The binder covered a largely helical surface of a putative anti-sigma regulatory factor, a serine/threonine protein kinase from Desulfovibrionaceae. This surface mixed exposed hydrophobic side chains with acidic and basic ones, and the binder, an 83-residue minibinder, met it with three helices and a loop. All structures and effects on binding were obtained in silico, and none was measured.

Target sequence, possibly a single domain of the protein: MARVVRRTFTLRNSLQELDTLREHLEAFASECGLTPRSLFELNLILDELLTNVITYGFPGGGDHVILMDLGLDDDTMHVVMADDGEPFDPRQAPEPEMDGPLESRSIGGLGIHLVKSLVQEIDYQRAGGRNVLKLTKRMQRT

Starting binder sequence, the initial working design: MSEEEIYEKAYKFWRLLSGPPNDKERQVARQFVKAIALYMRGKDGDEGLEAMLKAAYKKIEEEFKGKTPFGEFIKFIKEFMKQ

In silico complex, binder last:
């Protein structure tokens, strides 16, 4: 049976919501029949992007929500992540300097590099007072 | 270790380590799991990536040595680094 699966949810602007994200992704993967590889990679992508939005997107603080929209059409996943924070492209989050001691700098340099290596397309726009990030990823089903 | 086993174990440890990092060991372990993802995508010939993996492994061994419940994670890392 070809399945079109959609899951829309909101998260608070708190790093504790990374666990909530993981639970949503597990439910999505179970409904879609994703392989362990696809589930693992999806988690890494969205954990990194959400961490960046929460860490850098709300410099004034306060209570905000982040909208997540997941959709799988055939084998292509579409993700929309939107928030009402200050203008911030999560692809531009600061990365550690590569000038430091070799041991310390090597571990910290994987964030957005990892995301870009795992997705097909990723785009950012500021529209209507909101940050909107969209990505596509080819997924594998069992 | 097969490719499927690597992904299954990496996700298992990701679940154990997900959420906000509360300590240095968790932060290092999360980065090692991310490095595995890049390695599996065909970055194994990248000299910079190999150096990062070796540094992460050394730091994990130093920080996790003798600490429970990370014994299974350290065992997985050792098996992975042999490949």
């Amino acid at each position: 049976m070809a399945r079109v699966v959609r899951r829309t949810f909101t998260l608070r602007n708190s790093l504790q919501e990374l666990d909530t994200l993981r639970e949503h992704l597990e439910a999505f993967a179970s409904e879609c029949g994703l392989t362990p590889r696809s589930l693992f990679e999806l988690n890494l992508i969205l954990d990194e992007l959400l961490t960046n939005v929460i860490t850098y997107g709300f410099p004034g603080g306060g209570d905000h929500v982040i909208l997540m929209d997941l959709g799988l059409d055939d084998d292509t996943m579409h993700v929309v992540m939107a928030d009402d924070g200050e203008p911030f492209d999560p692809r531009q989050a600061p990365e550690p300097e590569m000038d430091g001691p070799l041991e310390s700098r090597s571990i910290g340099g994987l964030g957005i590099h990892l995301v870009k290596s795992l997705v097909q397309e990723i785009d950012y726009q500021r529209a209507g007072g909101r940050n909107v990030l969209k990505l596509t990823k080819r997924m594998q089903r069992t | 270790m097969s490719e499927e086993e690597i992904y299954e174990k990496a996700y298992k440890f990701w679940r154990l380590l997900s959420g906000p990092p509360n300590d240095k060991e968790r932060q290092v372990a999360r980065q090692f799991v991310k490095a595995i993802a890049l390695y599996m995508r065909g970055k194994d010939g990248d000299e910079g990536l190999e150096a990062m993996l070796k540094a992460a492994y050394k730091k994990i061994e130093e920080e996790f040595k003798g600490k429970t419940p990370f014994g299974e994670f350290i065992k997985f890392i050792k098996e992975f680094m042999k490949q």

## Variant 1: positions 8, 11, 30 and 38

The binder received E8R, Y11R, R30H and L38V, and the predicted outcome was a steep decline in binding. The complex could not be modelled reliably. Previously, binder E8 had touched target P36, Y11 had hydrogen-bonded to target E26 and lain against L39, F40 and N43, R30 had paired with target D47, and L38 had rested on target L110, H113 and L114. With so much altered, no single cause could be assigned.

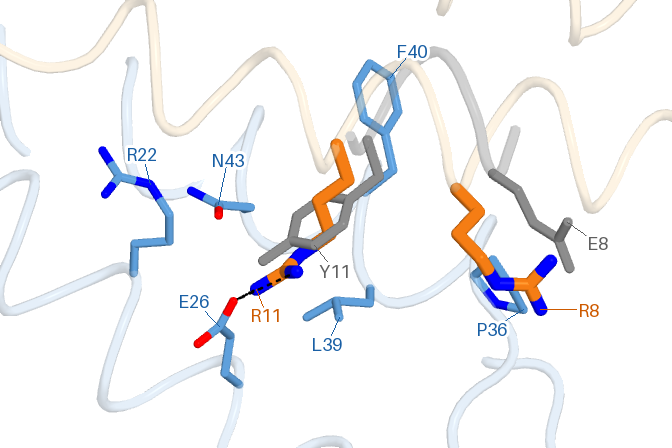
Binder Y11R and E8R near target E26, P36 and F40, with old side chains in gray, new ones in orange and target residues in blue. Here and below, any dashes link polar atoms that lie close in one sampled model; some don't hold up in repeat predictions, and the text doesn't count them.

## Variant 2: positions 33 and 38

Once V33E and L38F were made, the modelled interaction was severely undermined, and no dependable binding geometry emerged. Both positions lay in the binder's second helix, where V33 had contacted target F40. A carboxylate beside that ring could have been costly to desolvate, and phenylalanine may have fitted poorly in the space L38 had occupied.

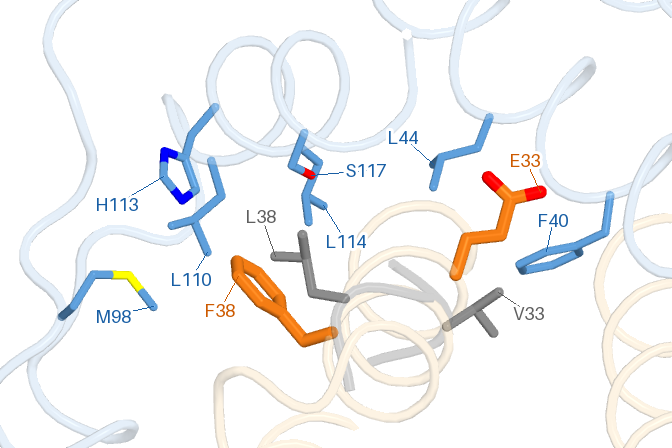
Binder L38F and V33E with target F40, L110, H113 and L114.

## Variant 3: positions 18 and 41

Predicted binding deteriorated after S18D and R41N. In the binder's loop, S18 had hydrogen-bonded to target D19 and R22; aspartate formed a salt bridge with R22 but brought its negative charge close to D19. Binder R41 had reached target L118 and the backbone of S117, whereas the shorter asparagine hydrogen-bonded to target R37 instead. Either exchange could have outweighed the new bonds.

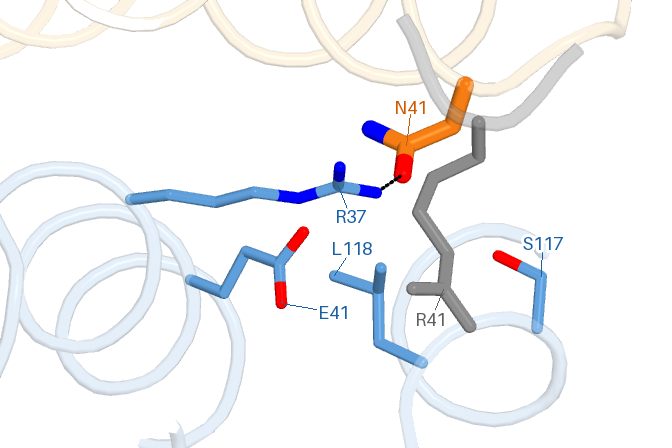
Binder R41N with target R37, S117 and L118.

## Variant 4: positions 11 and 31

Y11F and Q31L were introduced, and the result was a large fall in computed binding. Binder F11 still lay against target L39, F40 and N43 but lacked the hydroxyl that had bonded to E26. Binder L31 only grazed target I107, which the glutamine had contacted properly. The lost hydrogen bond was a plausible cause, although it was not tested alone.

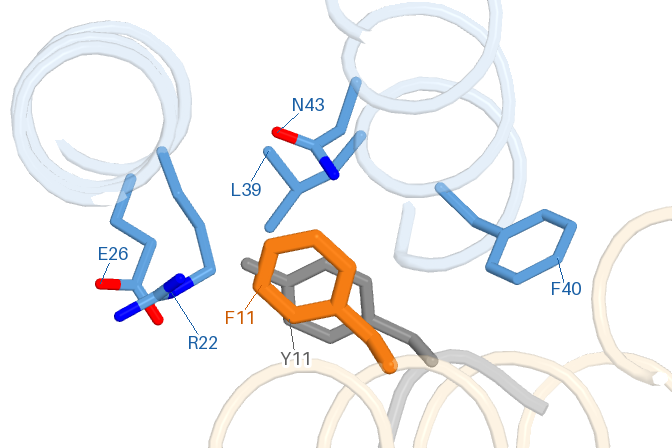
Binder Y11F with target E26, L39, F40 and N43.

## Variant 5: positions 11, 15, 18 and 55

With Y11F, R15I, S18G and A55V in place, the interaction was predicted to weaken. Binder F11 and I15 kept some packing, but gave up a hydrogen bond and a salt bridge, respectively, to target E26. Glycine removed the bonds from binder S18 to target D19 and R22, and V55 touched target L102 rather than E103. Hydrophobic contact apparently did not compensate for these polar partners.

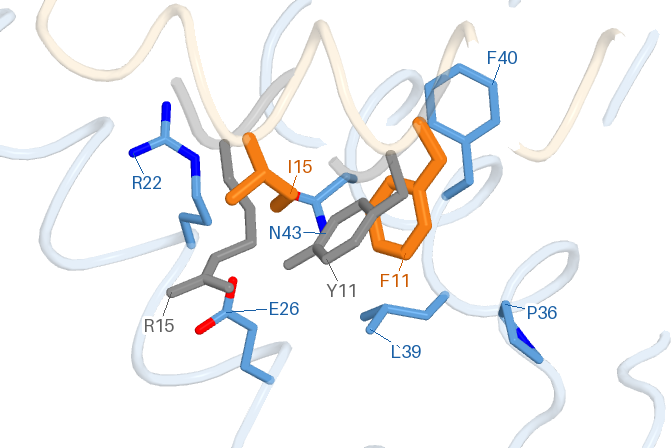
Binder Y11F and R15I with target R22, E26, L39 and F40.

## Variant 6: positions 15, 20, 35 and 41

Modelled binding after R15L, P20R, A35W and R41K was much poorer. Binder L15 could not pair with target E26, R20 abandoned the proline's contacts with target L15 and Q16, and K41 retained target L118 without bonding to the S117 backbone. Binder W35 gained packing against target I107 and L110, seemingly too little to offset these losses.

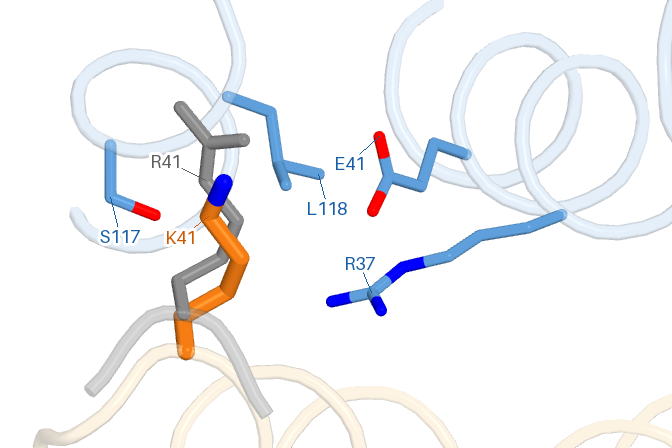
Binder R41K with target R37, S117 and L118.

## Variant 7: positions 7 and 15

The first helix received Y7N and R15W, and predicted binding dropped sharply, leaving the binder's placement uncertain. Binder Y7 had lain across target P36, R37 and F40, a surface that asparagine was probably too small to cover. Tryptophan also removed the positive charge with which binder R15 had engaged target E26.

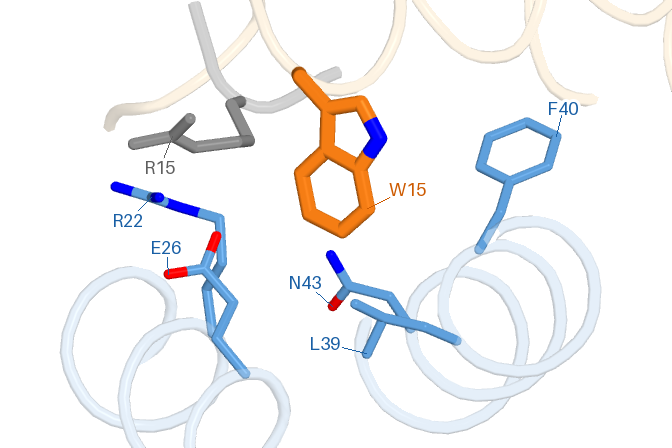
Binder R15W with target R22 and E26.

## Variant 8: positions 34 and 56

Once K34A and A56R were made, the computed interaction was undermined. Binder K34 had served two purposes, pairing with target E48 and packing against L114, while alanine contacted only L44. Binder R56, like the alanine before it, merely brushed the target. The shortened lysine therefore seemed the likelier cause.

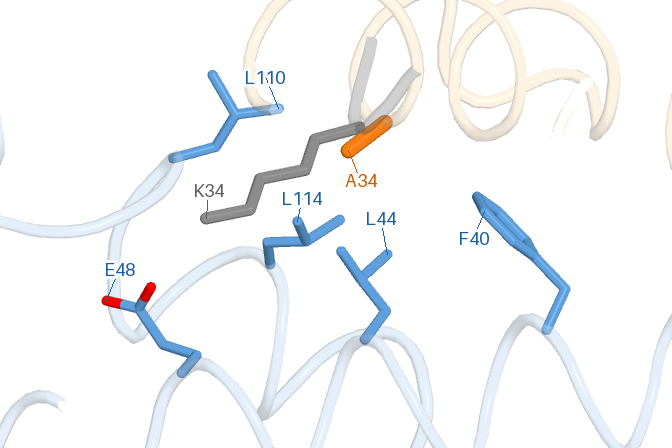
Binder K34A with target L44, E48 and L114.

## Variant 9: positions 38 and 41

Binding was predicted to deteriorate after L38A and R41Q. Binder A38 scarcely reached target L114 and no longer contacted L110 or H113, probably leaving this patch poorly covered. Binder Q41 stayed against target L118 and exchanged the bond to the S117 backbone for one to target E41.

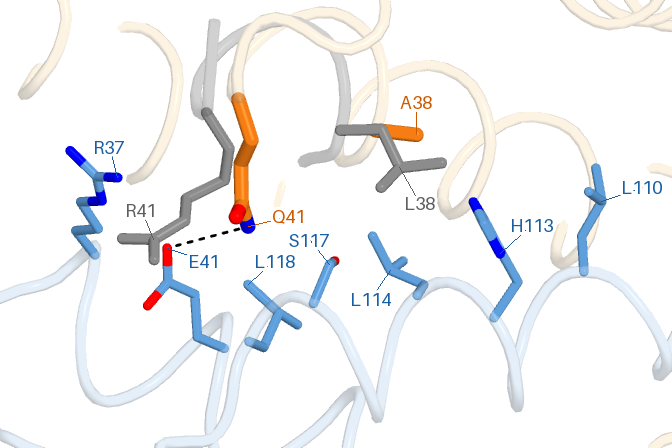
Binder R41Q and L38A with target E41, L110, L114 and L118.

## Variant 10: positions 11 and 37

Y11D and A37S were introduced, and the modelled outcome was a severe decline, with no trustworthy structure for the complex. Aspartate replaced the binder's broad aromatic contact with a short side chain likely to repel target E26. Serine added polarity where binder A37 had touched target F40, so both substitutions may have suited this surface poorly.

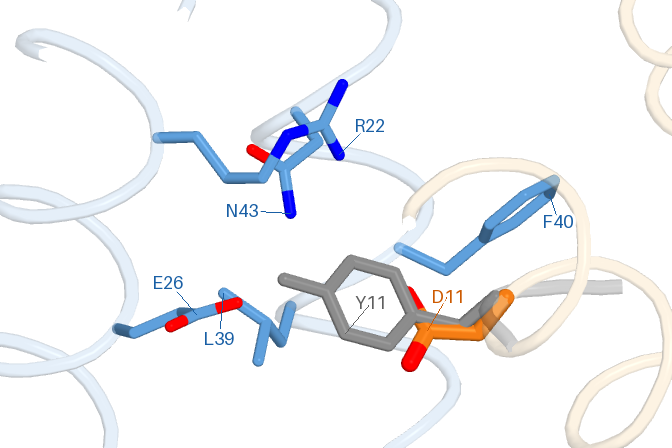
Binder Y11D with target E26, L39 and F40.

## Variant 11: positions 14 and 37

With W14Y and A37G, the predicted interaction became weaker. Binder W14 had spanned target N43, L44 and D47; tyrosine gained a hydrogen bond to D47 and contact with R22 but lost L44. Binder G37 hardly touched target F40. Reduced hydrophobic burial could explain the result, as could glycine's tendency to destabilize helices.

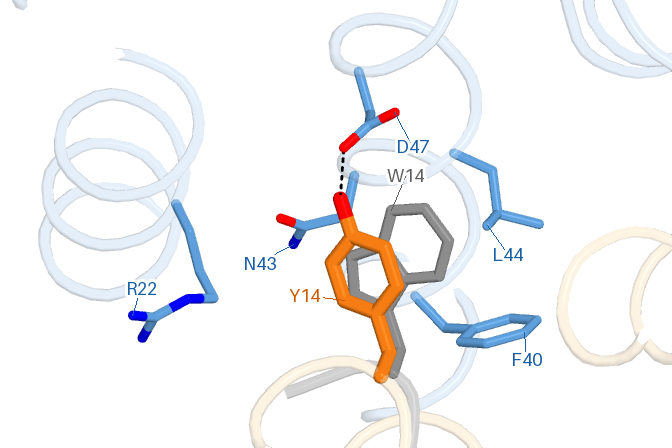
Binder W14Y with target R22, N43, L44 and D47.

## Variant 12: positions 14, 15, 20 and 34

Computed binding deteriorated after W14F, R15K, P20V and K34Y. The binder shifted on the target, and neither F14 nor V20 held a persistent contact. Binder K15 preserved the salt bridge to target E26, whereas Y34 lay against target L44 and gave up E48 and L114. Several anchors had thus been lost together, and their contributions could not be separated.

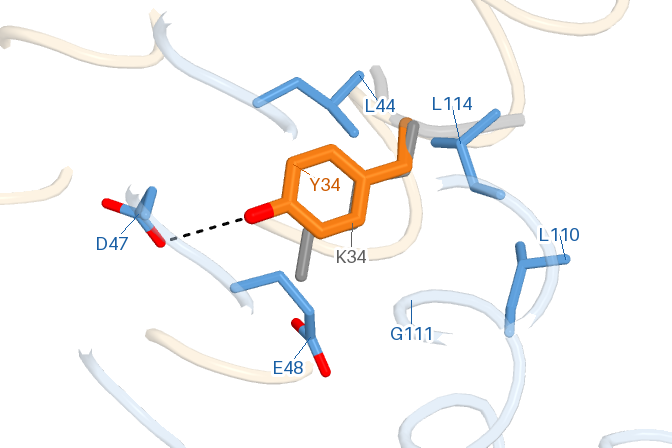
Binder K34Y with target L44, E48 and L114.

## Variant 13: positions 8, 30, 55 and 56

The binder received E8R, R30K, A55Y and A56Y, and the predicted outcome was an improvement. The contacts did not explain it. Binder R8 touched target P36 as glutamate had, K30 only approached target D47 where arginine had formed a salt bridge, and neither tyrosine in the third helix engaged the target consistently. All four substitutions were carried into the working design.

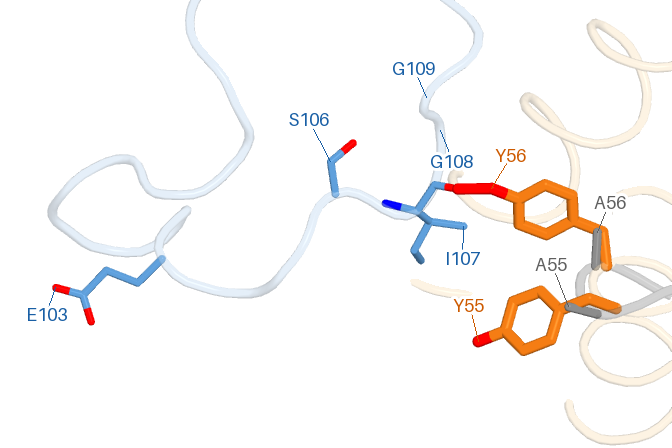
Binder A55Y and A56Y with target E103, S106 and I107.

## Variant 14: positions 11 and 24

Once Y11F and K24W were made in this new working design, the modelled interaction was greatly weakened. Binder W24 reached target E103 and I107, where the lysine had had no regular partner. Binder F11 retained the tyrosine's packing but lost its hydrogen bond to target E26. That loss was common to every Y11F variant, which strengthened the inference that the hydroxyl mattered.

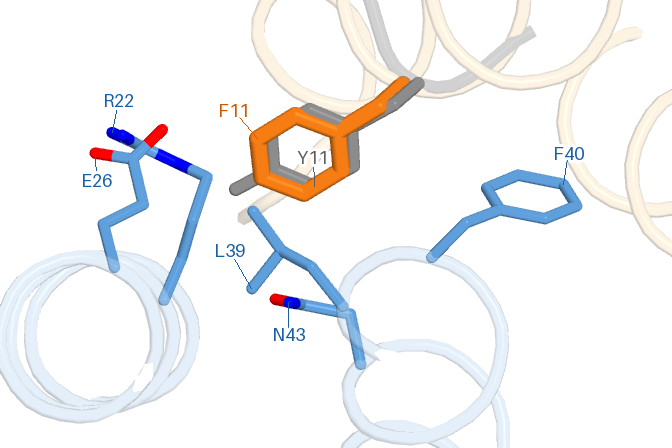
Binder Y11F with target E26, L39, F40 and N43.

## Variant 15: positions 42 and 43

Predicted binding deteriorated markedly after G42V and K43Y. Neither of these binder loop positions made lasting contact with the target before or afterwards, so direct contacts offered no explanation. Valine may have restricted a backbone conformation available to glycine. Elsewhere, binder Y7 lost its hydrogen bond to target R37, and W14 gained one to target N43.

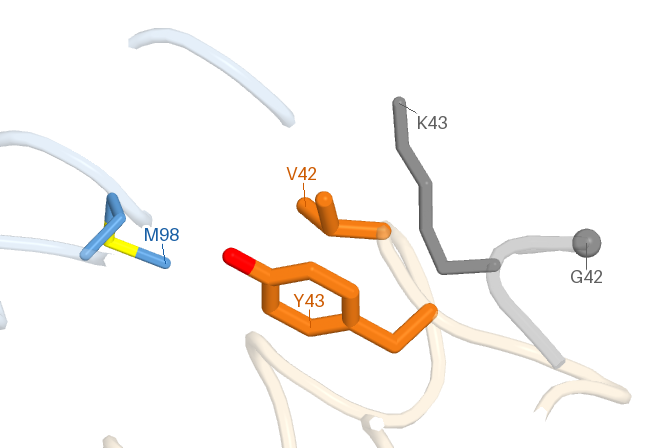
Binder K43Y and G42V with target M98.

## Variant 16: positions 33 and 43

V33F and K43Y were introduced, and computed binding improved. Binder F33 kept the valine's contact with target F40, now offering an aromatic partner, and Y43 packed against and hydrogen-bonded to target S117. Neither could be credited alone, but the result suggested that G42V had been the liability in the preceding variant. Both substitutions joined the working design, in which binder Y55 now contacted target G100 and P101 and bonded to the D99 backbone.

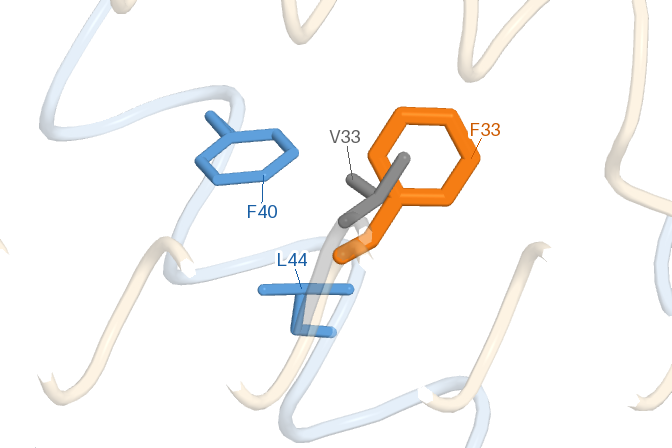
Binder V33F with target F40 and L44.

## Variant 17: positions 15, 33, 48 and 55

With R15K, F33Y, G48L and Y55Q, the interaction was predicted to be much weaker than in the updated working design. Binder K15 kept the salt bridge to target E26, Y33 added a bond to the target F40 backbone, and L48 found no stable partner. However, Q55 relinquished the target's D99 to P101 loop, and the binder shifted, with W14 losing target N43 and L44. These losses may have outweighed the new bond.

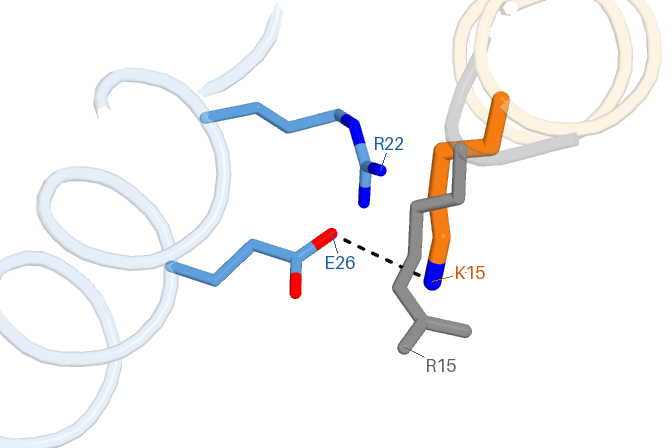
Binder R15K with target R22 and E26.

## Variant 18: positions 32 and 41

Modelled binding fell steeply after F32Y and R41L. Binder position 32 remained without a steady target contact. In the working design, binder R41 had packed against target R37 and L118 and formed a salt bridge with target E41. Leucine kept L118 and removed a positive charge near target R37 and K137, but could not pair with E41. The lost bridge was a plausible cause, though an effect of Y32 on the binder's fold remained possible.

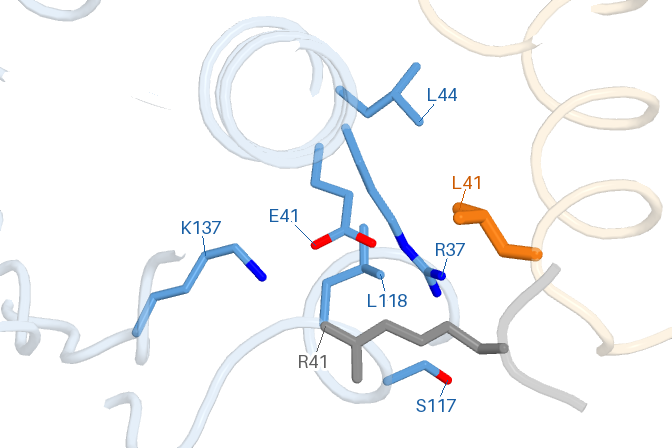
Binder R41L with target R37, E41, L118 and K137.

## Variant 19: positions 11, 19, 30 and 52

The binder received Y11E, G19E, K30H and M52V, and the predicted outcome was a large decline, without a credible docked structure. The glutamates would probably have faced acidic target residues, E26 and D19 respectively. The other substitutions endangered the salt bridge that binder K30 by then made with target D47, and the packing of M52 against target S104 and L110.

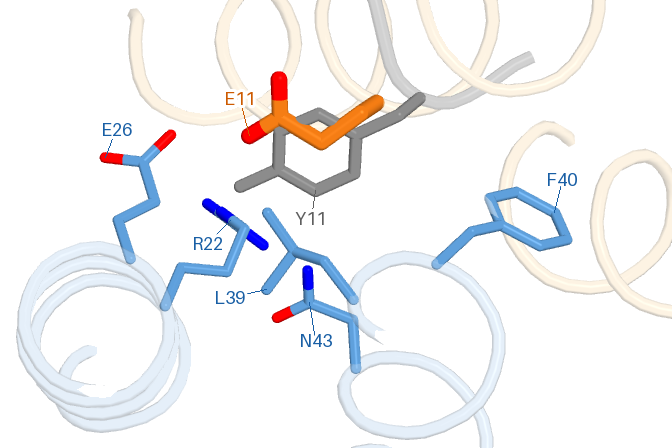
Binder Y11E with target R22, E26, L39 and F40.

## The design and its target

The best design overall was variant 16, carrying E8R, R30K, V33F, K43Y, A55Y and A56Y. It was predicted to bind far better than the starting design, and its interface was modelled with confidence.

Final binder sequence: MSEEEIYRKAYKFWRLLSGPPNDKERQVAKQFFKAIALYMRGYDGDEGLEAMLKYYYKKIEEEFKGKTPFGEFIKFIKEFMKQ

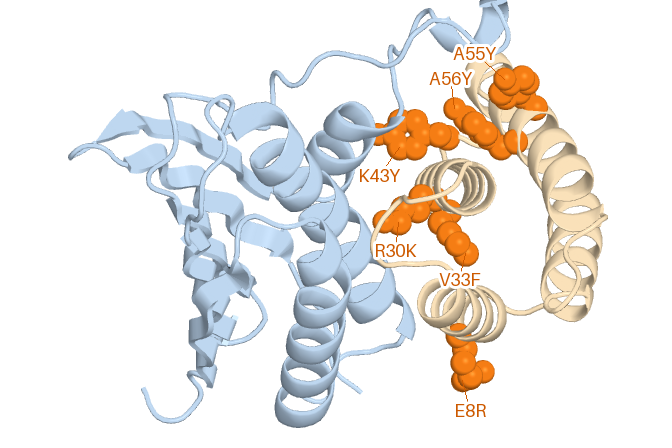
The final complex, with the target in pale blue, the binder in pale orange and side chains that differ from the start as orange spheres.

Because substitutions were always combined, preferences at individual positions remained inferences. The predictions favored aromatic coverage around target F40, supplied by binder Y7, Y11 and F33, with W14 alongside on target N43 and L44. Binder position 11 appeared to need both a ring and a hydroxyl for target E26. A second hydrophobic patch, around target L114, was suited by binder L38 and the aliphatic stem of K34.

Around this core, the predictions favored long basic side chains at binder positions 15, 30, 34 and 41, facing target E26, D47, E48 and E41 respectively. Binder S18 and P20 fitted the edge near target R22 and L15, while Y43 and Y55 extended the interface to target S117 and the D99 to P101 loop. The calculations argued against acidic residues facing target E26, D19 or F40, against shrinking the aromatic anchors or replacing binder G42 with valine, and against trading established polar bonds for hydrophobic bulk.